Side-chain swaps in a nanobody against a nitroreductase family protein

The target was a nitroreductase family protein from Actinomycetes, possibly just one domain of it.

Target sequence: MTEISKIISGRWSPREYDPDFSISSEEMNQLLEAARWAPSAMNTQEWWFVPGIRGDKNYEVLRRAVAGFSDWALDASGLILNIHQEYPSRHGLDFGPYDLGSAVQNMLLQAEVMGLHMRPFATFDRELVSREFQIAAPYVPFTMCTVGKAPAGLTKDRERKPLQQLLWENHQA

Starting nanobody, numbered sequentially along the chain: QVQLQESGGGLVQAGGSLRLSCAASGSIVSKVDITWYRQAPGKQREWVATMHFNGVAHYASSVEGRFTLSRDNAKNTVYLQMNSLKPEDTAVYYCNLPLGLRHYWGQGTQVTVSS

The predicted pose of the binder on its target:
Amino acid sequence: MTEISKIISGRWSPREYDPDFSISSEEMNQLLEAARWAPSAMNTQEWWFVPGIRGDKNYEVLRRAVAGFSDWALDASGLILNIHQEYPSRHGLDFGPYDLGSAVQNMLLQAEVMGLHMRPFATFDRELVSREFQIAAPYVPFTMCTVGKAPAGLTKDRERKPLQQLLWENHQA
Amino acid sequence: QVQLQESGGGLVQAGGSLRLSCAASGSIVSKVDITWYRQAPGKQREWVATMHFNGVAHYASSVEGRFTLSRDNAKNTVYLQMNSLKPEDTAVYYCNLPLGLRHYWGQGTQVTVSS
């Protein structure tokens, strides 16, 4: 088996959170700093984030957007709205979602280093967040993340396809 | 606190050219993205173009090939060169600086393109 960092192989996305855990603003800023160092096409860094910590104004908006869509997320100490900039399609490739994914992945790995858990998710009220945060073209509210700690004793091994199944191979001509 | 000032609008015949300026307070044009929007009477504000902090520019399809962004970091100013203007380009043009949840807007400059 190919050996890799345990930060990469060990992280997982929880389905529930300890409602008594509270993330600090310093910890939230460390996650955002990790996102800031992601690579991006032409270094344009076309990502934006709305972080919310339970009890602050952003969190109150974000929890309203989540309620009734992803109720499992309401126990998380933090919620982050992930936003990208979108190019017109006539330019060929739109790296907005791709680059945002790189930034979010950096946050997920940083959270693992810090003993925190994060879960990206996509089911929330996009119209609500767009109105409340005045998000309009070319910006797109794309995904959110929960931030917190999974309950004590909860762990999850993840299954992965064999490495060879990731390779594109031209079979039979 | 960031202040933005648009200038360079006016009346021009179709096919003509104008150059808009967005002057920002402070030395921030080389450090942040600046975006141009426009709003025609009775219409929603629409995105026109973005000058990224590193000088890369992106354009809405309706203006690509006709409009060109540039900047002068020493003057802390972004320029929108508008060529081959059409009556459909008639609008108030605004520059915008998004910083986190805050957007800083200029007052706008009117561009009118006659047939």
């Amino acid at each position: 088996m190919t050996e890799i960092s345990k930060i990469i192989s060990g992280r997982w996305s929880p389905r529930e959170y300890d409602p008594d855990f509270s993330i600090s603003s310093e910890e939230m800023n460390q996650l955002l700093e990790a996102a800031r160092w992601a690579p991006s096409a032409m270094n344009t860094q076309e990502w934006w984030f709305v972080p919310g910590i339970r009890g602050d104004k952003n969190y109150e908006v974000l929890r309203r957007a989540v309620a009734g869509f992803s109720d499992w997320a309401l126990d998380a100490s933090g919620l982050i709205l992930n936003i990208h900039q979108e190019y017109p399609s006539r330019h060929g490739l739109d790296f907005g979602p791709y680059d945002l994914g790189s930034a979010v992945q950096n946050m997920l790995l940083q959270a693992e280093v810090m003993g925190l858990h994060m879960r990206p998710f996509a089911t929330f009220d996009r119209e609500l967040v767009s109105r409340e945060f005045q998000i309009a073209a070319p910006y797109v509210p794309f995904t959110m993340c929960t931030v917190g700690k999974a309950p004590a004793g909860l762990t999850k091994d993840r299954e992965r396809k064999p490495l060879q199944q990731l390779l594109w191979e031209n079979h039979q001509a | 606190q960031v202040q933005l000032q648009e200038s360079g609008g006016g009346l021009v015949q179709a096919g003509g050219s104008l150059r808009l300026s967005c002057a920002a307070s402070g030395s921030i044009v080389s450090k942040v993205d600046i975006t141009w929007y426009r709003q025609a009477p009775g219409k929603q504000r629409e995105w026109v173009a973005t000058m990224h902090f590193n000088g890369v520019a992106h354009y809405a399809s309706s203006v690509e090939g006709r409009f060109t962004l540039s900047r002068d970091n020493a003057k802390n100013t972004v320029y929108l060169q508008m060529n081959s203007l059409k009556p459909e380009d008639t609008a108030v043009y605004y520059c915008n600086l998004p910083l986190g949840l805050r957007h800083y807007w200029g007052q706008g400059t009117q561009v009118t393109v006659s047939s």

All structures and binding effects described here came from computer predictions, not laboratory measurements.

The first trial was D33V+V56Y, and this variant was predicted to bind less tightly than the starting design, which served as the baseline. The nanobody's Asp33, in CDR1, had only grazed the target's Trp48 and Gln85, while Val56, in CDR2, had rested against the target's Met42 and Thr44. The variant had no reliable placement on the target. Tyrosine may have been too bulky for a spot that suited valine, but losing the charge at 33 could also have mattered.

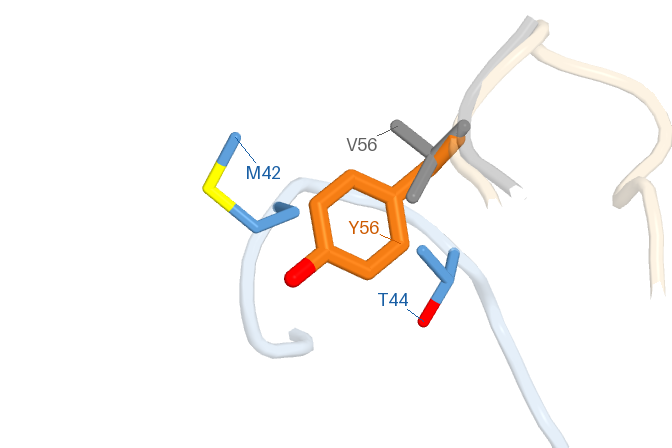
V56Y beside the target's Met42 and Thr44, with the old side chain in gray, the new one in orange and target residues in blue. The close-ups each come from a single predicted structure, whose polar contacts are dashed; the description keeps to bonds found in a majority of the models.

For T50D+N54F+P98G, predicted binding deteriorated. In CDR2, Thr50 had lightly touched the target's Gln85 and Pro138, and Asn54 had hydrogen-bonded to the backbone of the target's Met42 and Asn43. Pro98, in CDR3, had lain against the target's Trp48. No convincing complex emerged. Phenylalanine cannot make those side-chain hydrogen bonds, glycine loosens a loop, and aspartate is costly to bury, so any of the three could have contributed.

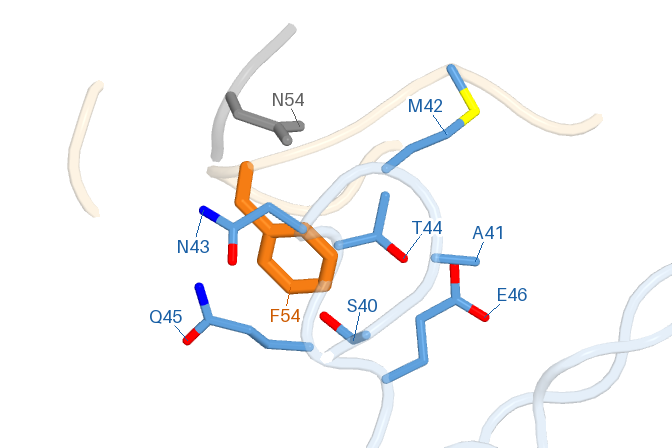
N54F, laid onto the baseline pose, with the target's Ser40 through Glu46.

H52L+H58A+L101F made the nanobody a worse binder in the prediction. Of the two CDR2 histidines, His52 had contacted the target's Thr44 and Glu46, with a hydrogen bond to the latter, and His58 had both leaned on and hydrogen-bonded to the target's Tyr87. Leu101, in CDR3, had met the target's Val50. The variant's position was uncertain. Histidine offers a flat ring and polar nitrogens together, which leucine and alanine cannot, though the larger residue at 101 was also a suspect.

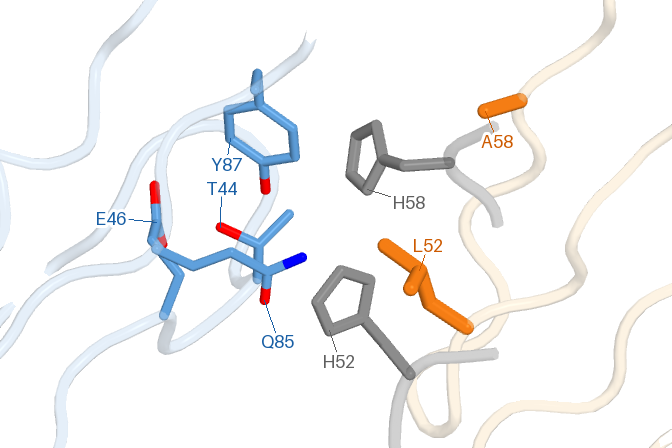
H52L and H58A with the target's Thr44, Glu46, Gln85 and Tyr87.

It seemed from the modelling that G100A+L101E bound less strongly than the baseline. Gly100, in CDR3, had made no lasting contact, and the swap at 101 put a negative charge in place of the leucine next to the target's Val50. The variant found no dependable binding mode. A carboxylate is a poor partner for valine, although alanine at 100 might also have altered the loop's shape.

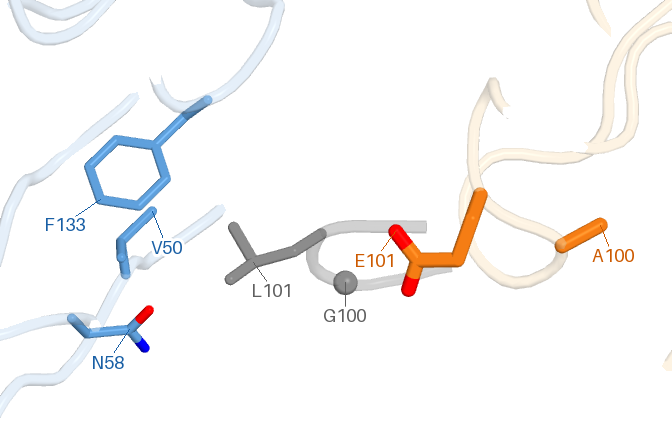
G100A and L101E, laid onto the baseline pose, with the target's Val50, Asn58 and Phe133.

The L101H variant was predicted to bind less tightly than the baseline. With this swap alone, the leucine contact with the target's Val50 gave way to a complex too uncertain to interpret. In this version of CDR3, a nonpolar, aliphatic side chain apparently suited the spot better than a polar ring.

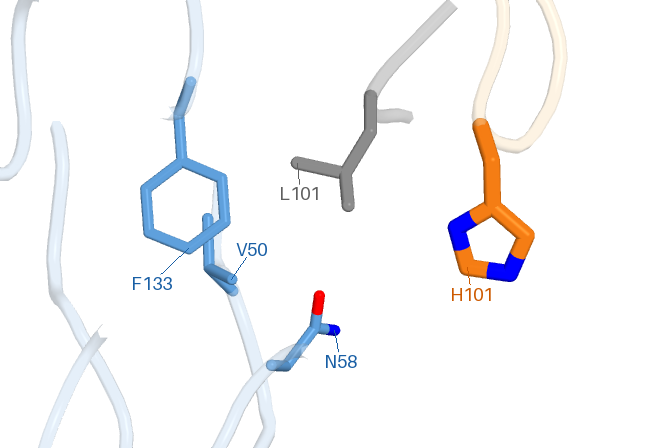
L101H, laid onto the baseline pose, with the target's Val50, Asn58 and Phe133.

For V56S, computed binding also deteriorated. Valine's branched hydrocarbon had fitted against the target's Met42 and Thr44, whereas the smaller, polar serine left the nanobody without a well-defined position. Since nothing else changed, this suggested that the small hydrophobic contact mattered.

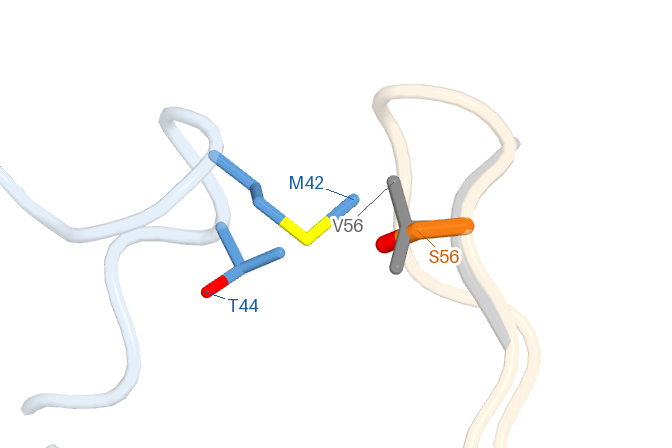
V56S, laid onto the baseline pose, with the target's Met42 and Thr44.

N54S+V56Q+H58L made predicted binding worse. All three swaps were in CDR2. They shortened the side chain that reached the target's backbone at Met42 and Asn43, put a polar amide by its Met42 and Thr44, and removed the ring that hydrogen-bonded to its Tyr87. No trustworthy pose resulted, and the three effects could not be separated.

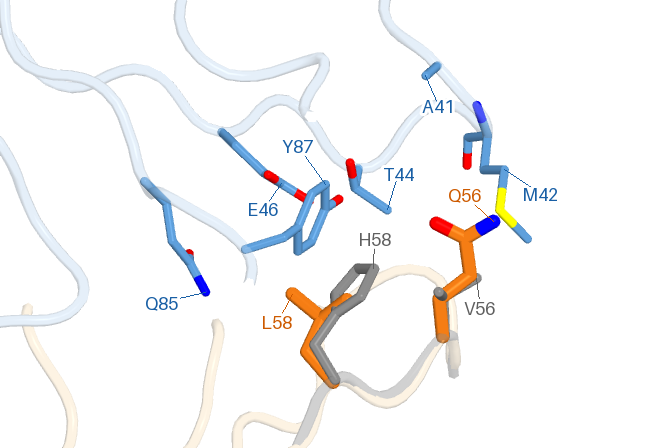
V56Q and H58L, laid onto the baseline pose, with target residues including Met42, Thr44, Glu46 and Tyr87.

The A57T variant appeared in the prediction to bind more strongly than the baseline. Neither alanine nor threonine at this CDR2 position kept up any contact with the target. Elsewhere, though, the nanobody's framework Trp47 and its CDR2 residues Thr50 and His52 all gained packing against the target's Tyr87. The effect therefore looked indirect. Threonine's branched side chain favors an extended backbone and may have settled this stretch of the nanobody against the tyrosine. A57T became part of the baseline.

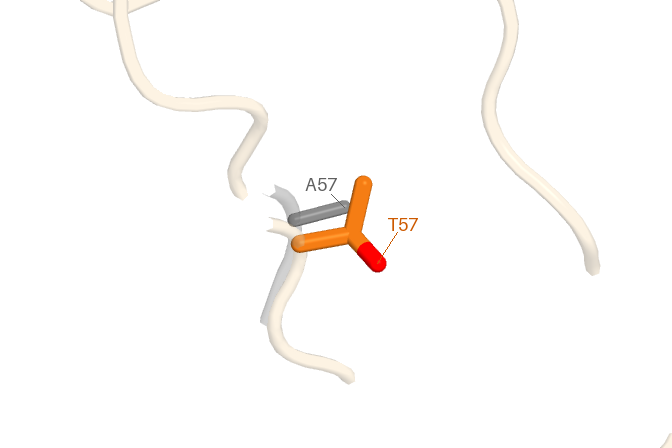
A57T, with no target residue close enough to be drawn.

The P98Q variant was predicted to bind far less tightly than this new baseline. The nanobody's Pro98 had by then been nestled against both Trp48 and Tyr139, two strand residues of the target. With glutamine, no reliable complex was found. Proline stiffens a loop and sits well against aromatic rings, and in this background a flexible amide apparently could not replace it unaided.

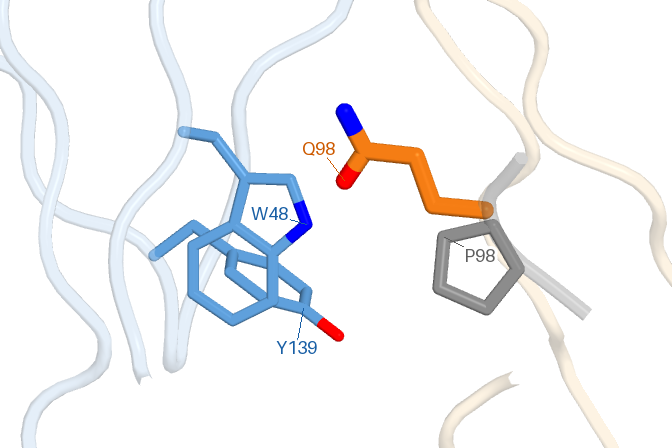
P98Q with the target's Trp48 and Tyr139.

For L99K, modelled binding deteriorated sharply. Leu99, in CDR3, had only brushed the target's Trp48, yet the lysine variant had no settled position. So faint a contact did not explain the size of the loss. The leucine may have supported the loop itself, or the added charge may have been unwelcome.

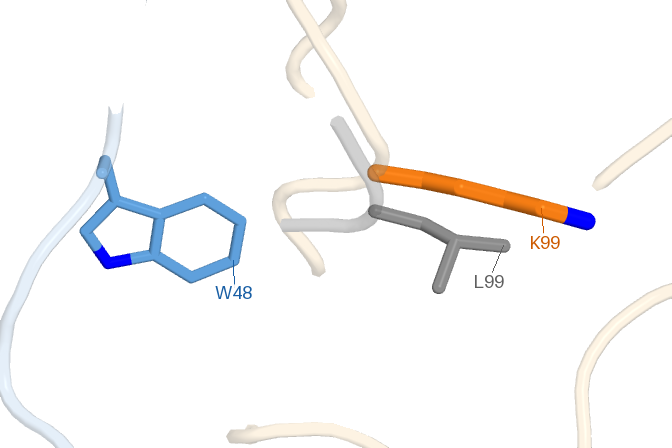
L99K with the target's Trp48.

T50S made the nanobody a much worse binder in the prediction. In the baseline carrying A57T, Thr50 had both hydrogen-bonded to the target's Tyr87 and pressed against it. Serine keeps the hydroxyl and lacks only a methyl group, but the variant could not be placed with confidence. That methyl probably supplied packing or held the hydroxyl in the proper orientation.

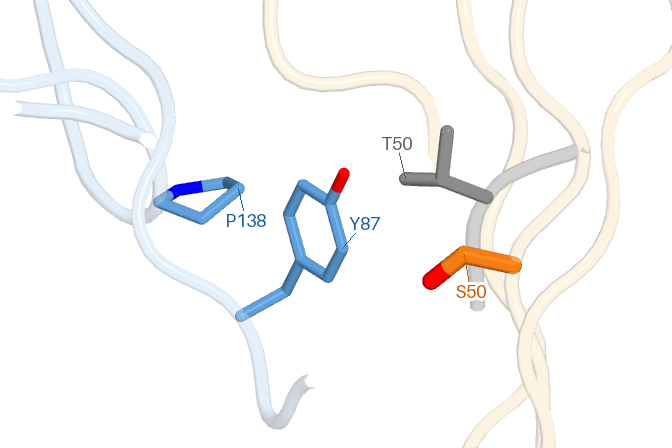
T50S with the target's Tyr87 and Pro138.

It seemed from the modelling that V56Q+H58I+L101T bound far less strongly than the baseline. The nanobody's Val56 had still covered the target's Met42 and Thr44. His58 had been hydrogen-bonding to the target's Glu46 while lying against Tyr87, and Leu101 had reached the target's Val50 and Phe133. The variant gave no credible pose. Two hydrophobic side chains had turned polar and a hydrogen-bonding ring had turned aliphatic, so there were several plausible causes.

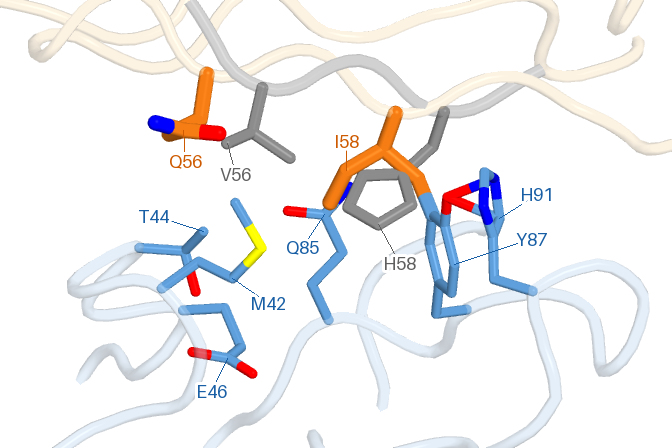
V56Q and H58I with target residues including Met42, Thr44, Glu46 and Tyr87.

The P98Q+G100P+L101P variant was predicted to bind much less tightly than the baseline. Before the swaps, the nanobody's Pro98 had met the target's Trp48 and Tyr139, Gly100 had skimmed Trp48, and Leu101 had touched Val50 and Phe133. Afterward, the docking was too uncertain to read. P98Q alone had already caused a large predicted loss, so this trial said little about the two new prolines, except that they did not rescue it.

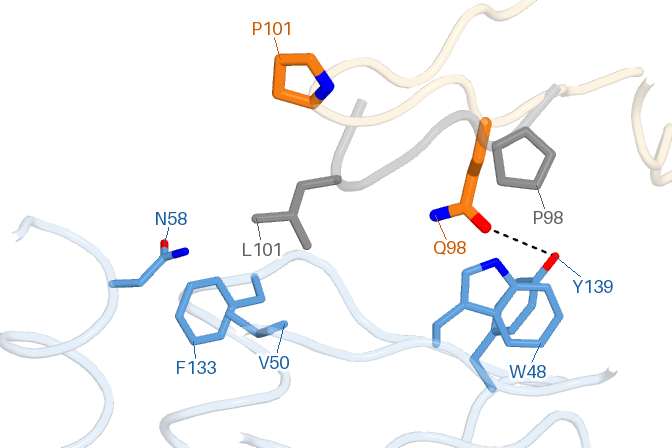
P98Q and L101P with target residues including Trp48, Val50, Phe133 and Tyr139.

For N54G, predicted binding fell steeply. The nanobody's Asn54 had been hydrogen-bonded to the backbone of the target's Met42, and the glycine variant had no dependable pose. Glycine removes the amide and makes CDR2 more flexible, and either could have hurt. The phenylalanine and serine tried earlier also lacked the amide, though both came with other swaps.

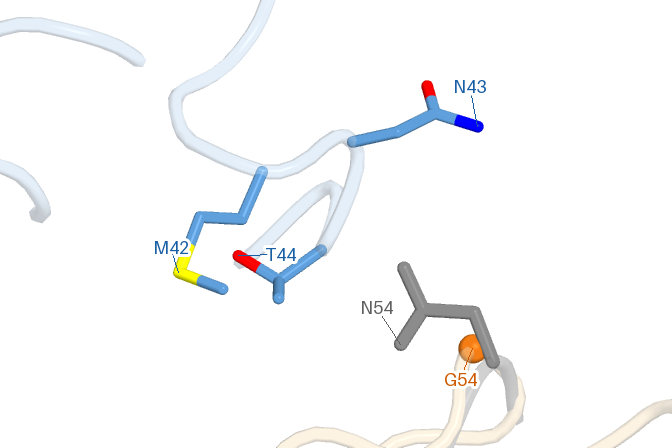
N54G, laid onto the baseline pose, with the target's Met42, Asn43 and Thr44.

T35L+P98Q made the nanobody a better binder in the prediction. Thr35, in CDR1, had hardly reached the target's Tyr139, but the longer leucine packed against both Pro138 and Tyr139. Gln98 kept the contact with the target's Trp48 while giving up proline's contact with Tyr139. Because P98Q alone had fared so badly on the same baseline, Leu35 accounted for the turnaround, probably by covering the tyrosine with nonpolar surface. T35L was not tried alone, so whether glutamine helped or was merely tolerated stayed unknown. Both swaps were carried forward.

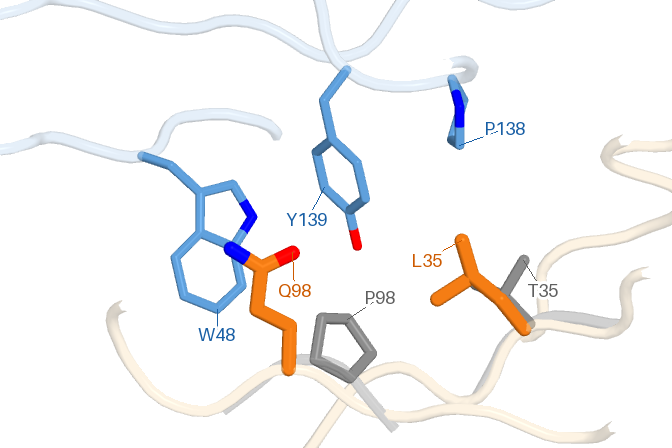
T35L and P98Q with the target's Trp48, Pro138 and Tyr139.

The F53Q variant appeared in the prediction to bind far less strongly than the updated baseline. Phe53, in CDR2, had spread across the target's Asn43, Thr44 and Gln45, while glutamine held no persistent contact. Although these target residues are polar, their backbone and side-chain carbons evidently offered a surface that suited a broad ring better than a flexible amide.

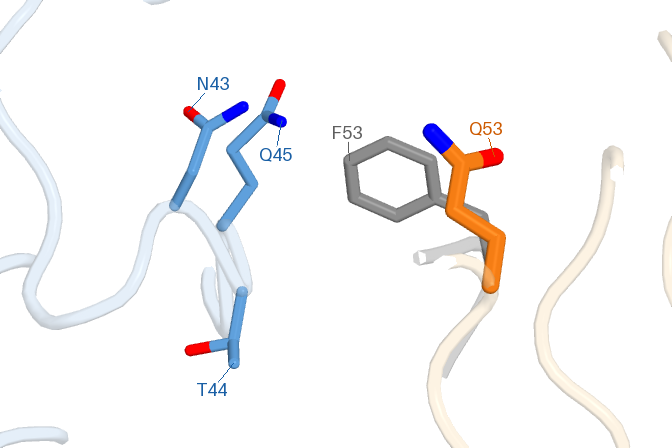
F53Q with the target's Asn43, Thr44 and Gln45.

The L35V+G100Y variant was predicted to bind far less tightly than the baseline. The nanobody's Leu35 had been resting on the target's Pro138 and Tyr139, and Gly100 had just grazed its Trp48. No convincing complex remained. Valine is about as short as the original threonine and may have lost leucine's reach, but a bulky tyrosine at 100 could equally have disturbed CDR3.

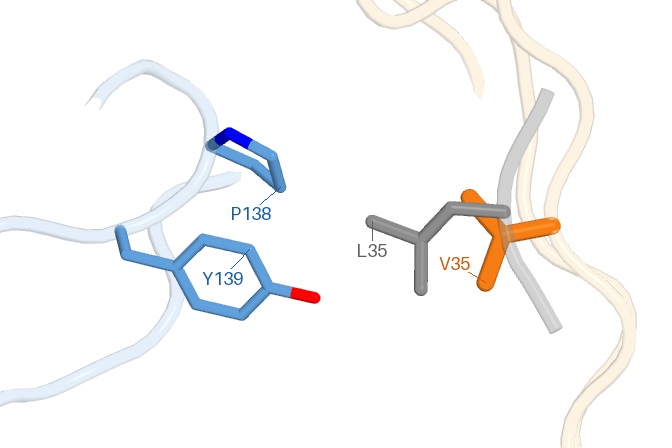
L35V with the target's Pro138 and Tyr139.

For G100P+L101P+H103Q, predicted binding improved. Pro100 sat against the target's Trp48, which glycine had scarcely touched. Gln103, also in CDR3, hydrogen-bonded to the target's Gln134, where histidine had made no lasting contact. Leu101 had already lost its hold on the target in this baseline, so the proline there, which also stayed clear, cost no contact. The prolines may have stiffened the loop as well, but no swap could be credited individually. They had earlier been part of a much poorer variant that lacked Leu35 and Gln103, which suggested that context mattered. All three swaps were kept.

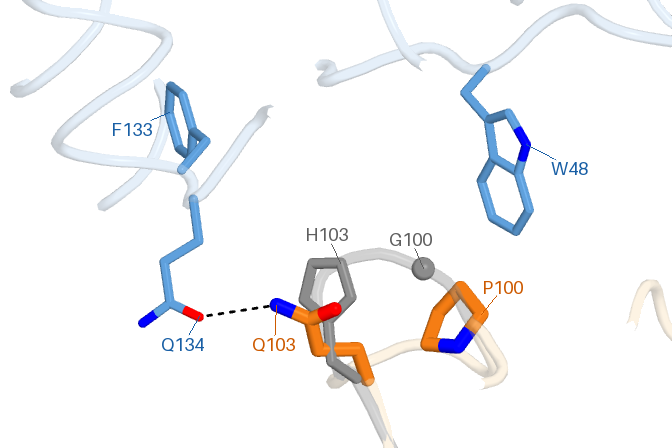
G100P and H103Q with the target's Trp48, Phe133 and Gln134.

The best design overall thus carried T35L+A57T+P98Q+G100P+L101P+H103Q. It had a confidently modelled interface and was predicted to bind far better than the starting nanobody.

Final sequence: QVQLQESGGGLVQAGGSLRLSCAASGSIVSKVDILWYRQAPGKQREWVATMHFNGVTHYASSVEGRFTLSRDNAKNTVYLQMNSLKPEDTAVYYCNLQLPPRQYWGQGTQVTVSS

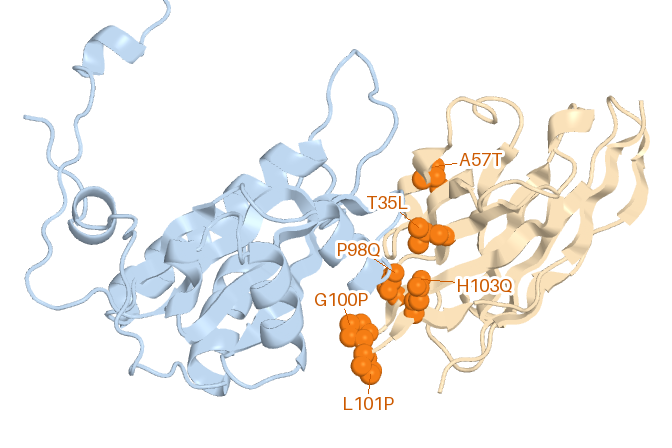
The whole final complex, with the target in pale blue, the nanobody in pale orange and the side chains that differ from the start as orange spheres.

Along the target's loop from Met42 to Glu46, the predictions favored keeping the nanobody's original CDR2 contacts: an aromatic ring at 53, an asparagine amide at 54 to meet the backbone, and a compact hydrophobic residue at 56. Histidines at 52 and 58 each hydrogen-bonded to the target's Glu46 and packed against Tyr87, although neither was swapped alone. That tyrosine was also served by the nanobody's Trp47 and by Thr50, which needed its methyl group, with indirect help from Thr57.

At the target's Pro138 and Tyr139, the predictions favored a nonpolar side chain with leucine's reach at nanobody position 35. Next to it, the untested framework residues Tyr37 and Trp47 supplied a hydrogen bond to the backbone of the target's Ala137 and further packing. In CDR3, the favored combination put Gln98 against the target's Trp48 and Tyr139, Pro100 against Trp48, and Gln103 within hydrogen-bonding distance of Gln134, while position 101 no longer needed to touch the target.

The swaps to avoid, as predicted, were glutamine at 53, glycine at 54, serine at 50 or 56, lysine at 99, histidine at 101 in the original CDR3, and glutamine at 98 without Leu35 to support it.